# Mutating a nanobody against a polymerase nucleotidyl transferase domain

The target was a polymerase nucleotidyl transferase domain-containing protein from the Patescibacteria group. Its site comprised an acidic loop with a neighboring strand, a helix bearing hydrophobic and basic side chains, and a second loop leading into another strand.

Target sequence: MGKIRTIKIIKKYAEKLKKEKFPFSSVYFFGSRVKGTNHKDSDIDVAVISSKFKNHFGKNSLKLWELRRDIDYRIEPHGFTEKDFANNADPFAYEIRKTGIKVA

Starting nanobody, the binder: QVQLQESGGGLVQAGGSLRLSCAASGSISSIRAAGWYRQAPGKQRELVAVIGRVGTSYADSVKGRFTISRDNAKNTVYLQMDSLRPEDTAVYYCNAEFRGDPDKEYWGQGTQVTVSS

Computed backbone of the complex, before any changes:
Amino acid sequence: MGKIRTIKIIKKYAEKLKKEKFPFSSVYFFGSRVKGTNHKDSDIDVAVISSKFKNHFGKNSLKLWELRRDIDYRIEPHGFTEKDFANNADPFAYEIRKTGIKVA
Amino acid sequence: QVQLQESGGGLVQAGGSLRLSCAASGSISSIRAAGWYRQAPGKQRELVAVIGRVGTSYADSVKGRFTISRDNAKNTVYLQMDSLRPEDTAVYYCNAEFRGDPDKEYWGQGTQVTVSS
């Protein structure tokens, strides 16, 4: 699956989040499908940056997992607050900012 | 053809531990994602833990006490439940999705966990 098709899937996921009153400041596409090291069945790694993760992180993280199912269940979502995503001491957030594609 | 079988439930005192297993059998590919749901009497079924390729997520009520894990060689998913509380009493169901079977999820029949005070 090419990057263009993957980005379309992620944009649909972002629209689903909006419809379900899950606000976000940004959505990033990252991981093997961005790097071109992916297998056909590889997950679609998605970071969702949202103030909703300031409170009830677990509930909101699980909501991301629930909302992917009618879009594409290869989506593997990862939630961040804006603060945690901007934190250069977090190697995971740093990697996403460095190598990812902002799609929403 | 694909069947999920939960095991490891039972009766335990508050503060105790249980380990649930969910073994997949049949003609299956690798697990894409799996989760544990629970349903207490008179309540709606709720998702308590999920595991993908690398990510895990937990309901706030179980975070720090429950650990979801997987053994890909055995196509088995686990839920280690520590520091159990009476409010954890429920039927626990595993759910899984497989890479070679898109758009389909599978459910086990459930295993009872009862935590006495």

All structures and effects came from computation, and none was measured by experiment. Numbering runs sequentially along each chain, without an antibody scheme. Each variant was built from and compared with the reference, the best design up to that point, beginning with the starting nanobody.

## G52W and V54G

Carrying G52W and V54G, the binder was predicted to bind far worse than the reference. In CDR2, Gly52 had grazed target Trp65 and Glu76, while the Val54 backbone hydrogen-bonded to Glu76. The variant had no reliable pose, so its contacts could not explain the loss.

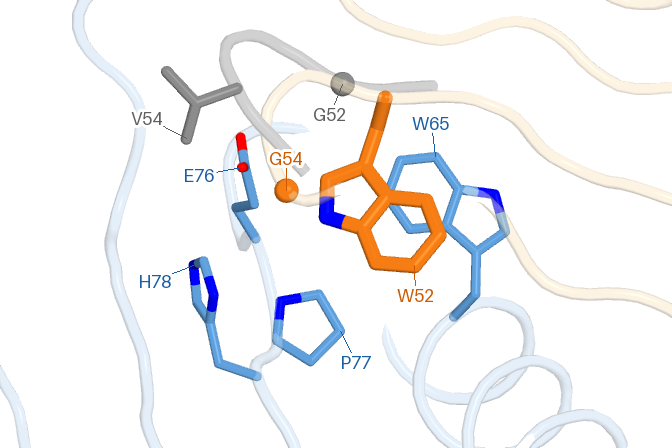
G52W and V54G near target Trp65 and Glu76, with old side chains gray, new ones orange and target residues blue. Here and below, any dashes link polar atoms that lie close in one sampled model; the text counts only contacts that most of the models share.

## V50L and G55S

V50L with G55S had essentially no effect on predicted binding. In CDR2, Leu50 kept valine's packing on target Trp65 but lost Leu62, and Ser55 hydrogen-bonded to target Glu76, as the glycine backbone had. Small gains and losses may have canceled, and the reference stayed.

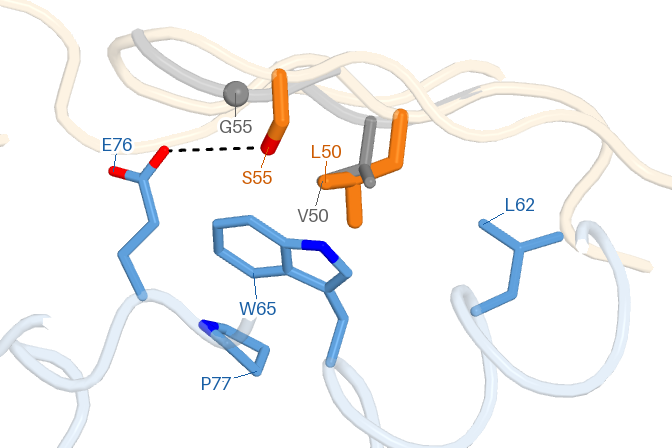
V50L and G55S with target Leu62, Trp65 and Glu76.

## G52H and S57Y

For modelled binding, G52H with S57Y was very harmful. Binder Ser57, in CDR2, had hydrogen-bonded to target Ser61 and Trp65 and rested against Leu62. Both mutations put rings where small residues had been, but without a dependable pose, crowding remained a guess.

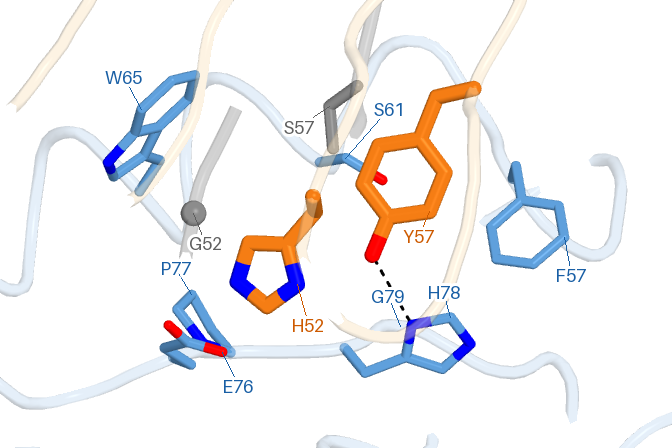
G52H and S57Y with target Ser61, Trp65 and Glu76.

## G52R and S57E

Predicted affinity after G52R and S57E stood about level with the reference, which was kept. Binder Arg52 lay against target Trp65, formed a salt bridge with Glu76 and hydrogen-bonded to the Pro77 backbone. However, binder residues 53 to 55 lost their backbone hydrogen bonds to Glu76, and Glu57 merely packed on target Ser61. The new bonds seemingly only replaced the old.

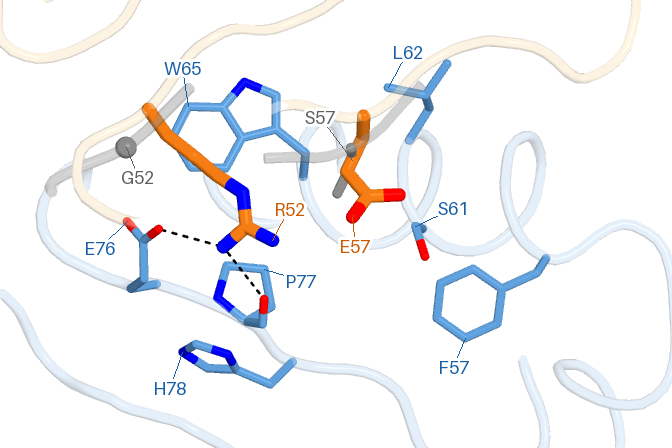
G52R and S57E with target Ser61, Trp65, Glu76 and Pro77.

## R99N and D103E

With R99N and D103E, computed affinity diminished. In CDR3, Arg99 had formed a salt bridge with target Asp43 and a hydrogen bond to the Asp41 backbone, whereas the shorter, neutral asparagine only brushed Asp41. Binder Glu103 was as marginal at target Tyr73 as aspartate had been, making the lost arginine the likelier cause.

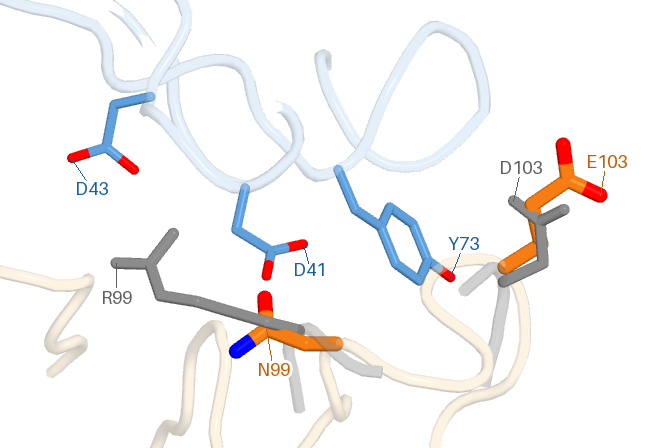
R99N and D103E with target Asp41, Asp43 and Tyr73.

## G52R and G55F

Relative to the reference, G52R with G55F made the predicted interaction much weaker. Two CDR2 glycines beside target Glu76 became large residues, and no trustworthy pose emerged. Binder Arg52 had been accommodated earlier, which cast suspicion on Phe55 or on the combination.

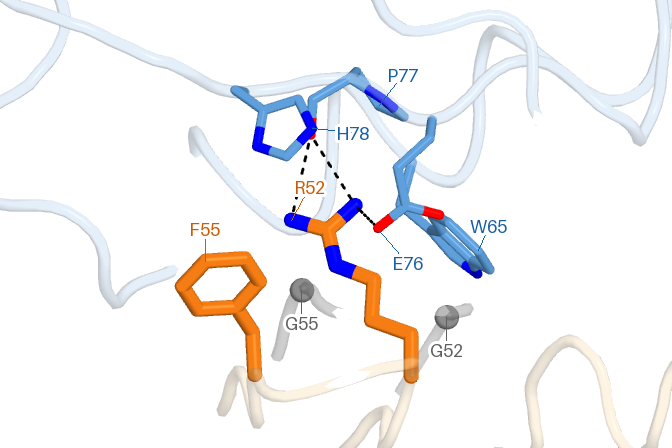
G52R and G55F with target Trp65 and Glu76.

## G55Y

Carrying G55Y, the binder was expected to bind like the reference, and the mutation was not kept. Tyr55 retained the backbone bond to target Glu76, packed against Asn60, Trp65, Glu76 and Pro77, and hydrogen-bonded to the Ser61 backbone. Binder Ser57 lost its bonds to Ser61 and Trp65, perhaps offsetting the gain. A ring alone could evidently fit here.

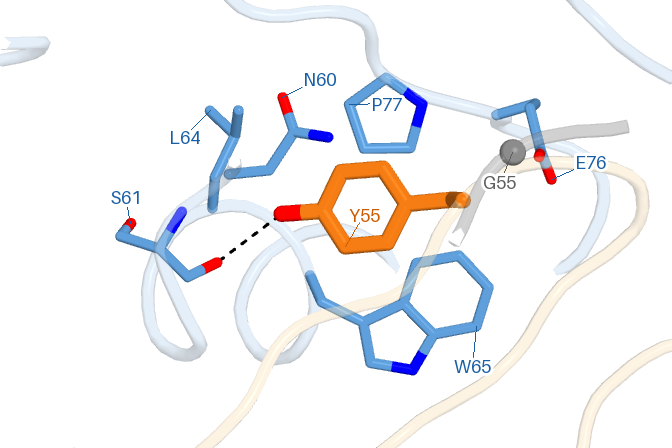
G55Y with target Asn60, Ser61, Trp65, Glu76 and Pro77.

## G52V and Y58K

G52V with Y58K greatly weakened predicted binding. In CDR2, Tyr58 had only skimmed target Gly58 and Leu62, and Gly52 had been similarly peripheral. With no credible pose the cause stayed open, although lightly contacting residues can still support a loop's shape.

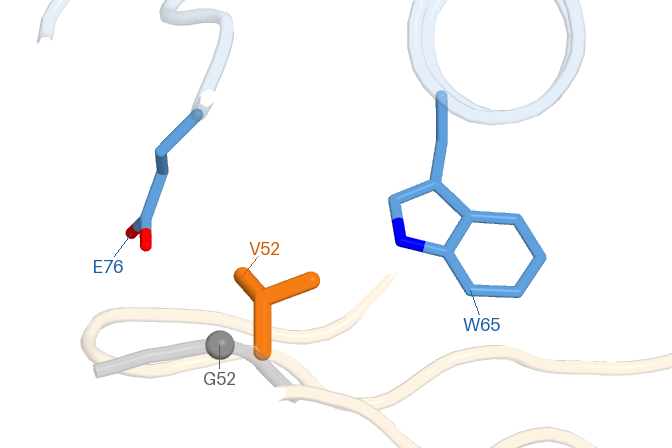
G52V with target Trp65 and Glu76.

## R32V and Y58L

For computed binding, R32V with Y58L was harmful. In CDR1, Arg32 had paired with target Asp43, hydrogen-bonded to the Asp41 backbone and lain against Tyr73 and Arg74. Valine kept only the Tyr73 contact, and binder Arg53 gained contact with Asp41 but lost target Asp45. Binder Leu58 remained peripheral, so the missing positive charge probably mattered more.

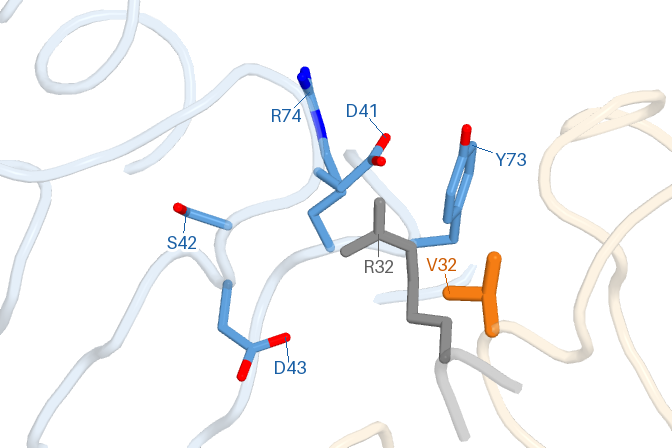
R32V with target Asp41, Asp43, Tyr73 and Arg74.

## A33F and E97D

Predicted affinity after A33F and E97D fell below that of the reference. In CDR1, Phe33 pressed on target Trp65 and Arg68, which alanine had hardly reached. In CDR3, Asp97 kept glutamate's salt bridge to Arg68 but no longer reached target Tyr73. Binder Gly55 and Ser57 also lost hydrogen bonds, suggesting that the new ring may have displaced CDR2.

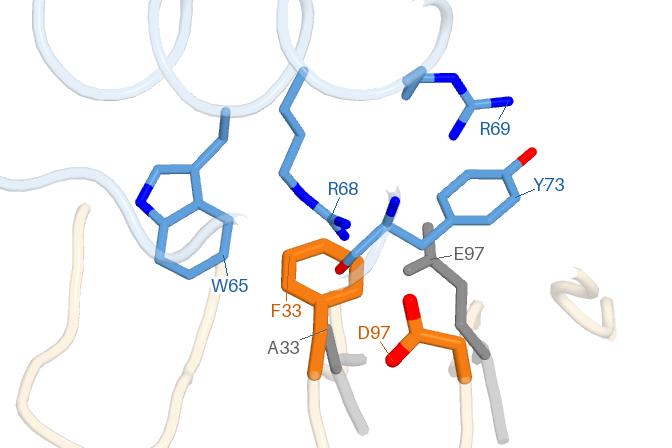
A33F and E97D with target Trp65, Arg68 and Tyr73.

## A33T and S57V

With A33T and S57V, modelled affinity improved, and this variant became the reference. Binder Thr33 settled against target Trp65, while Val57 exchanged serine's hydrogen bonds for packing on target Ser61, still touching Leu62. Compact, branched side chains plausibly suited this largely hydrophobic helix face, though neither mutation was tested alone.

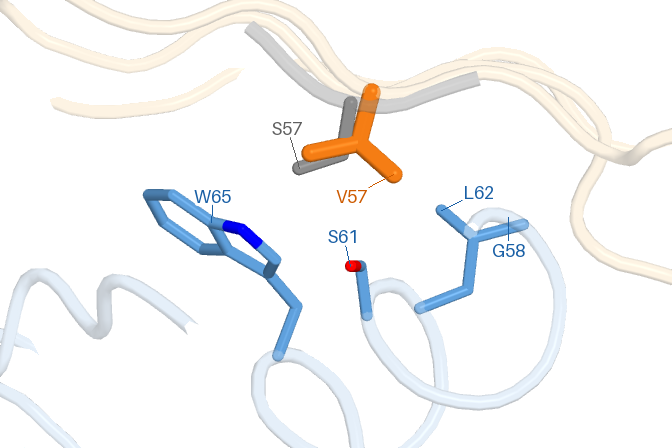
S57V with target Ser61, Leu62 and Trp65.

## T33I and R99G

Relative to the new reference, T33I with R99G made the predicted interaction far weaker, leaving no reliable pose. Binder Thr33 had rested on target Trp65, and Arg99 had engaged Asp41 and Asp43. Glycine could not supply arginine's reach or charge, but isoleucine's extra bulk may also have contributed.

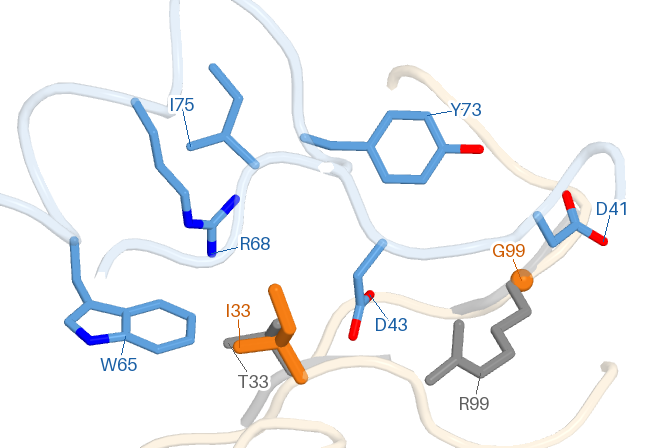
T33I and R99G with target Asp41, Asp43 and Trp65.

## R53D and R99V

Carrying R53D and R99V, the binder was predicted to bind far worse. In CDR2, Arg53 had formed salt bridges with target Asp43 and Asp45. Aspartate kept the backbone bond to target Glu76 but set a negative charge beside Asp43, while binder Val99 lost its own Asp43 bridge and merely touched Asp41. Repulsion had probably replaced attraction at this acidic patch.

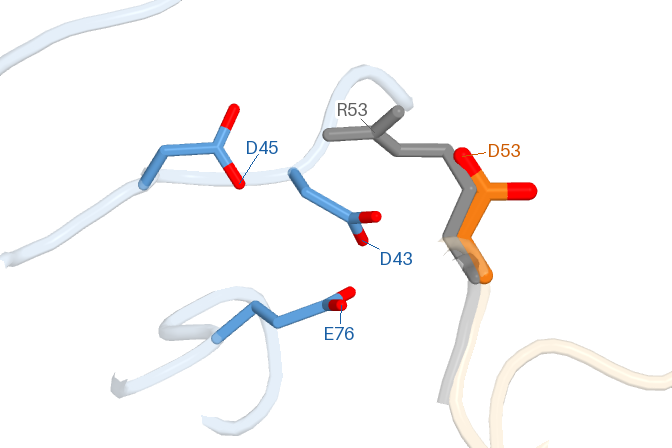
R53D with target Asp43, Asp45 and Glu76.

## G52T and R99A

G52T with R99A sharply weakened modelled binding. Binder position 52 gained a branched side chain near target Trp65 and Glu76, and position 99 lost the arginine that had bonded to Asp41 and Asp43. No dependable pose was available to apportion the damage.

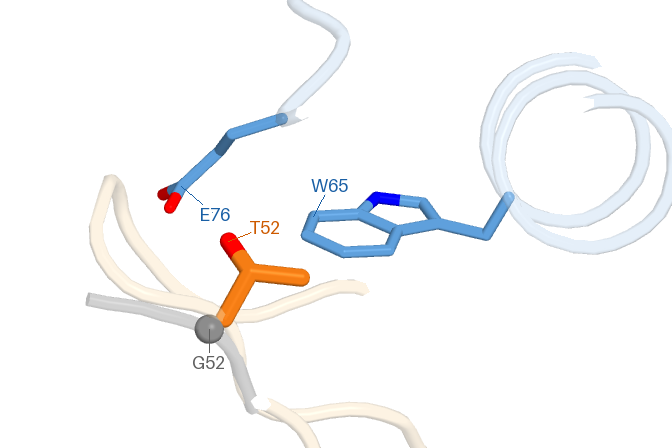
G52T near target Trp65 and Glu76, with the variant laid onto the earlier design's pose.

## T33R and G52Y

For predicted binding, T33R with G52Y was harmful. Binder Tyr52 found room against target Trp65 and Glu76, where glycine had made little contact. Binder Arg33 still packed on Trp65 but brought a positive charge close to target Arg68, a plausible source of repulsion.

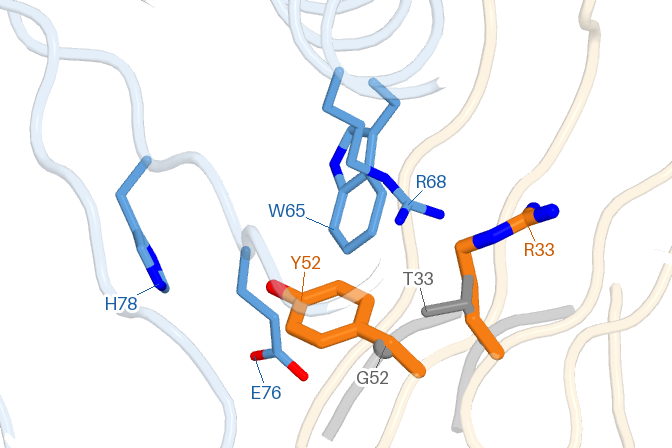
T33R and G52Y with target Trp65, Arg68 and Glu76.

## G55A and D103P

Computed affinity after G55A and D103P rose above that of the reference, and both were carried forward. Binder Pro103 packed on target Tyr73, which aspartate had only grazed, while Ala55 lightly touched Trp65 as well as Glu76. Proline often sits well against aromatic rings, and both mutations may have stiffened their loops. The gain came despite binder Arg99 losing its salt bridge to target Asp43.

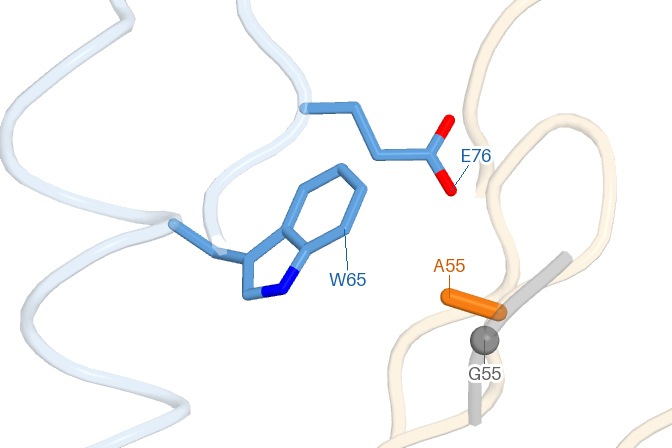
G55A with target Trp65 and Glu76.

## T33S and A55P

With T33S and A55P, predicted affinity diminished. Binder Ser33 hydrogen-bonded to target Arg68 but, lacking threonine's methyl group, gave up the Trp65 packing. Binder Pro55 leaned on target Glu76, although proline cannot donate a backbone hydrogen bond and may have strained CDR2. Either change could have been responsible.

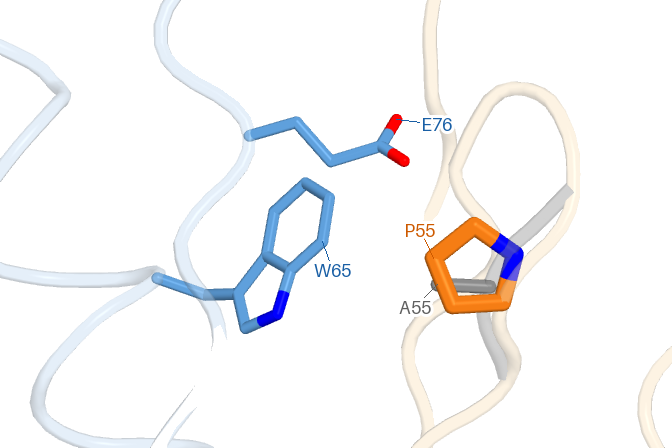
A55P with target Trp65 and Glu76.

## G100D and P103D

Relative to the reference, G100D with P103D made the modelled interaction weaker. In CDR3, Gly100 had made a backbone hydrogen bond to target Tyr73, whereas Asp100 sat near the like charge of target Asp41. Binder Asp103 lost proline's packing on Tyr73. Both changes looked unfavorable, and the restored bridge from binder Arg99 to target Asp43 did not compensate.

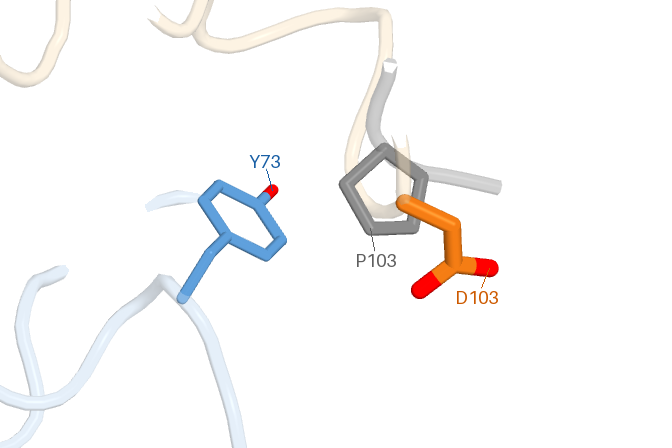
P103D with target Tyr73.

## E97V

Carrying E97V, the binder was predicted to bind better, and it became the reference. Binder Glu97 had formed salt bridges with target Arg68 and Arg69, which valine traded for packing on Tyr73. Binder Arg99 regained target Asp43, and the Gly100 backbone bonded to Asp41. Charged groups pay a price for shedding water, so a small nonpolar residue may have fitted more cheaply while letting CDR3 settle toward the acidic loop.

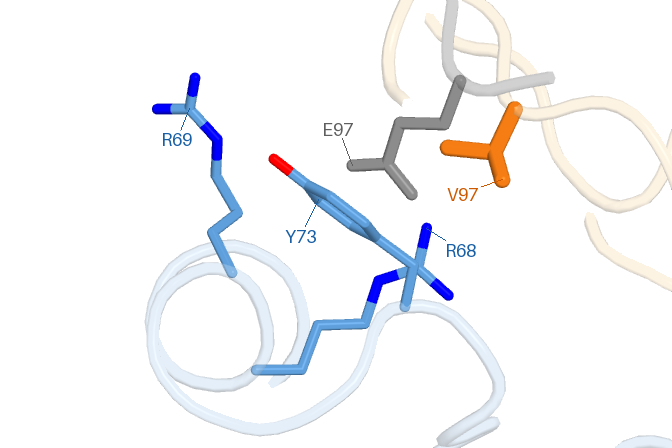
E97V with target Arg68, Arg69 and Tyr73.

## The resulting design

The best design combined A33T, G55A, S57V, E97V and D103P. It had a confidently modelled interface and was predicted to bind far better than the starting nanobody.

Final sequence: QVQLQESGGGLVQAGGSLRLSCAASGSISSIRTAGWYRQAPGKQRELVAVIGRVATVYADSVKGRFTISRDNAKNTVYLQMDSLRPEDTAVYYCNAVFRGDPPKEYWGQGTQVTVSS

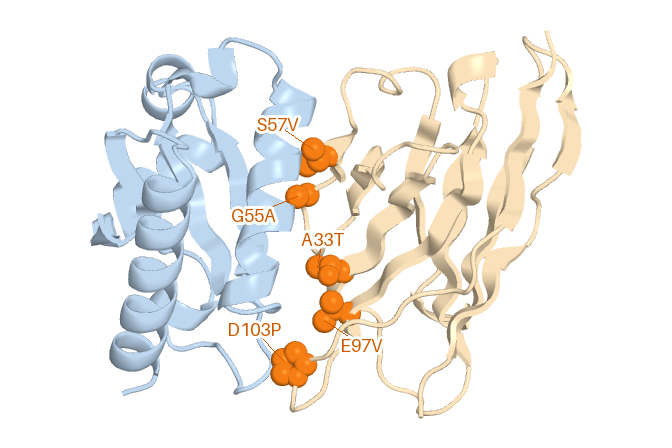
The final complex, with the target pale blue, the binder pale orange and side chains that differ from the start as orange spheres.

## What this target wants from a binder

The predictions favored arginines at binder positions 32, 53 and 99, facing the target's Asp41, Asp43 and Asp45. Every variant that removed one fared worse, though always with a second mutation present. Acidic residues at binder positions 53 and 100 met like charges, as did arginine at 33 beside target Arg68, and appeared best avoided.

Elsewhere the models favored compact packing: binder Thr33 on target Trp65, Val57 on Ser61 and Leu62, and Val97 and Pro103 on Tyr73. Only E97V was shown to help on its own. In the final model, the binder's backbone at 53 to 55 hydrogen-bonded to target Glu76, with a small alanine at 55. Binder Leu47 and Val50 covered target Leu62, Asp60 bonded to the target backbone at Gly58 and Lys59, and Glu105 paired with target Arg69.

Glycine remained the safest choice at binder position 52, since no variant replacing it improved and most lost a reliable pose, although arginine and tyrosine could be accommodated. Large side chains in CDR2 sometimes added contacts, but none brought a gain in predicted affinity.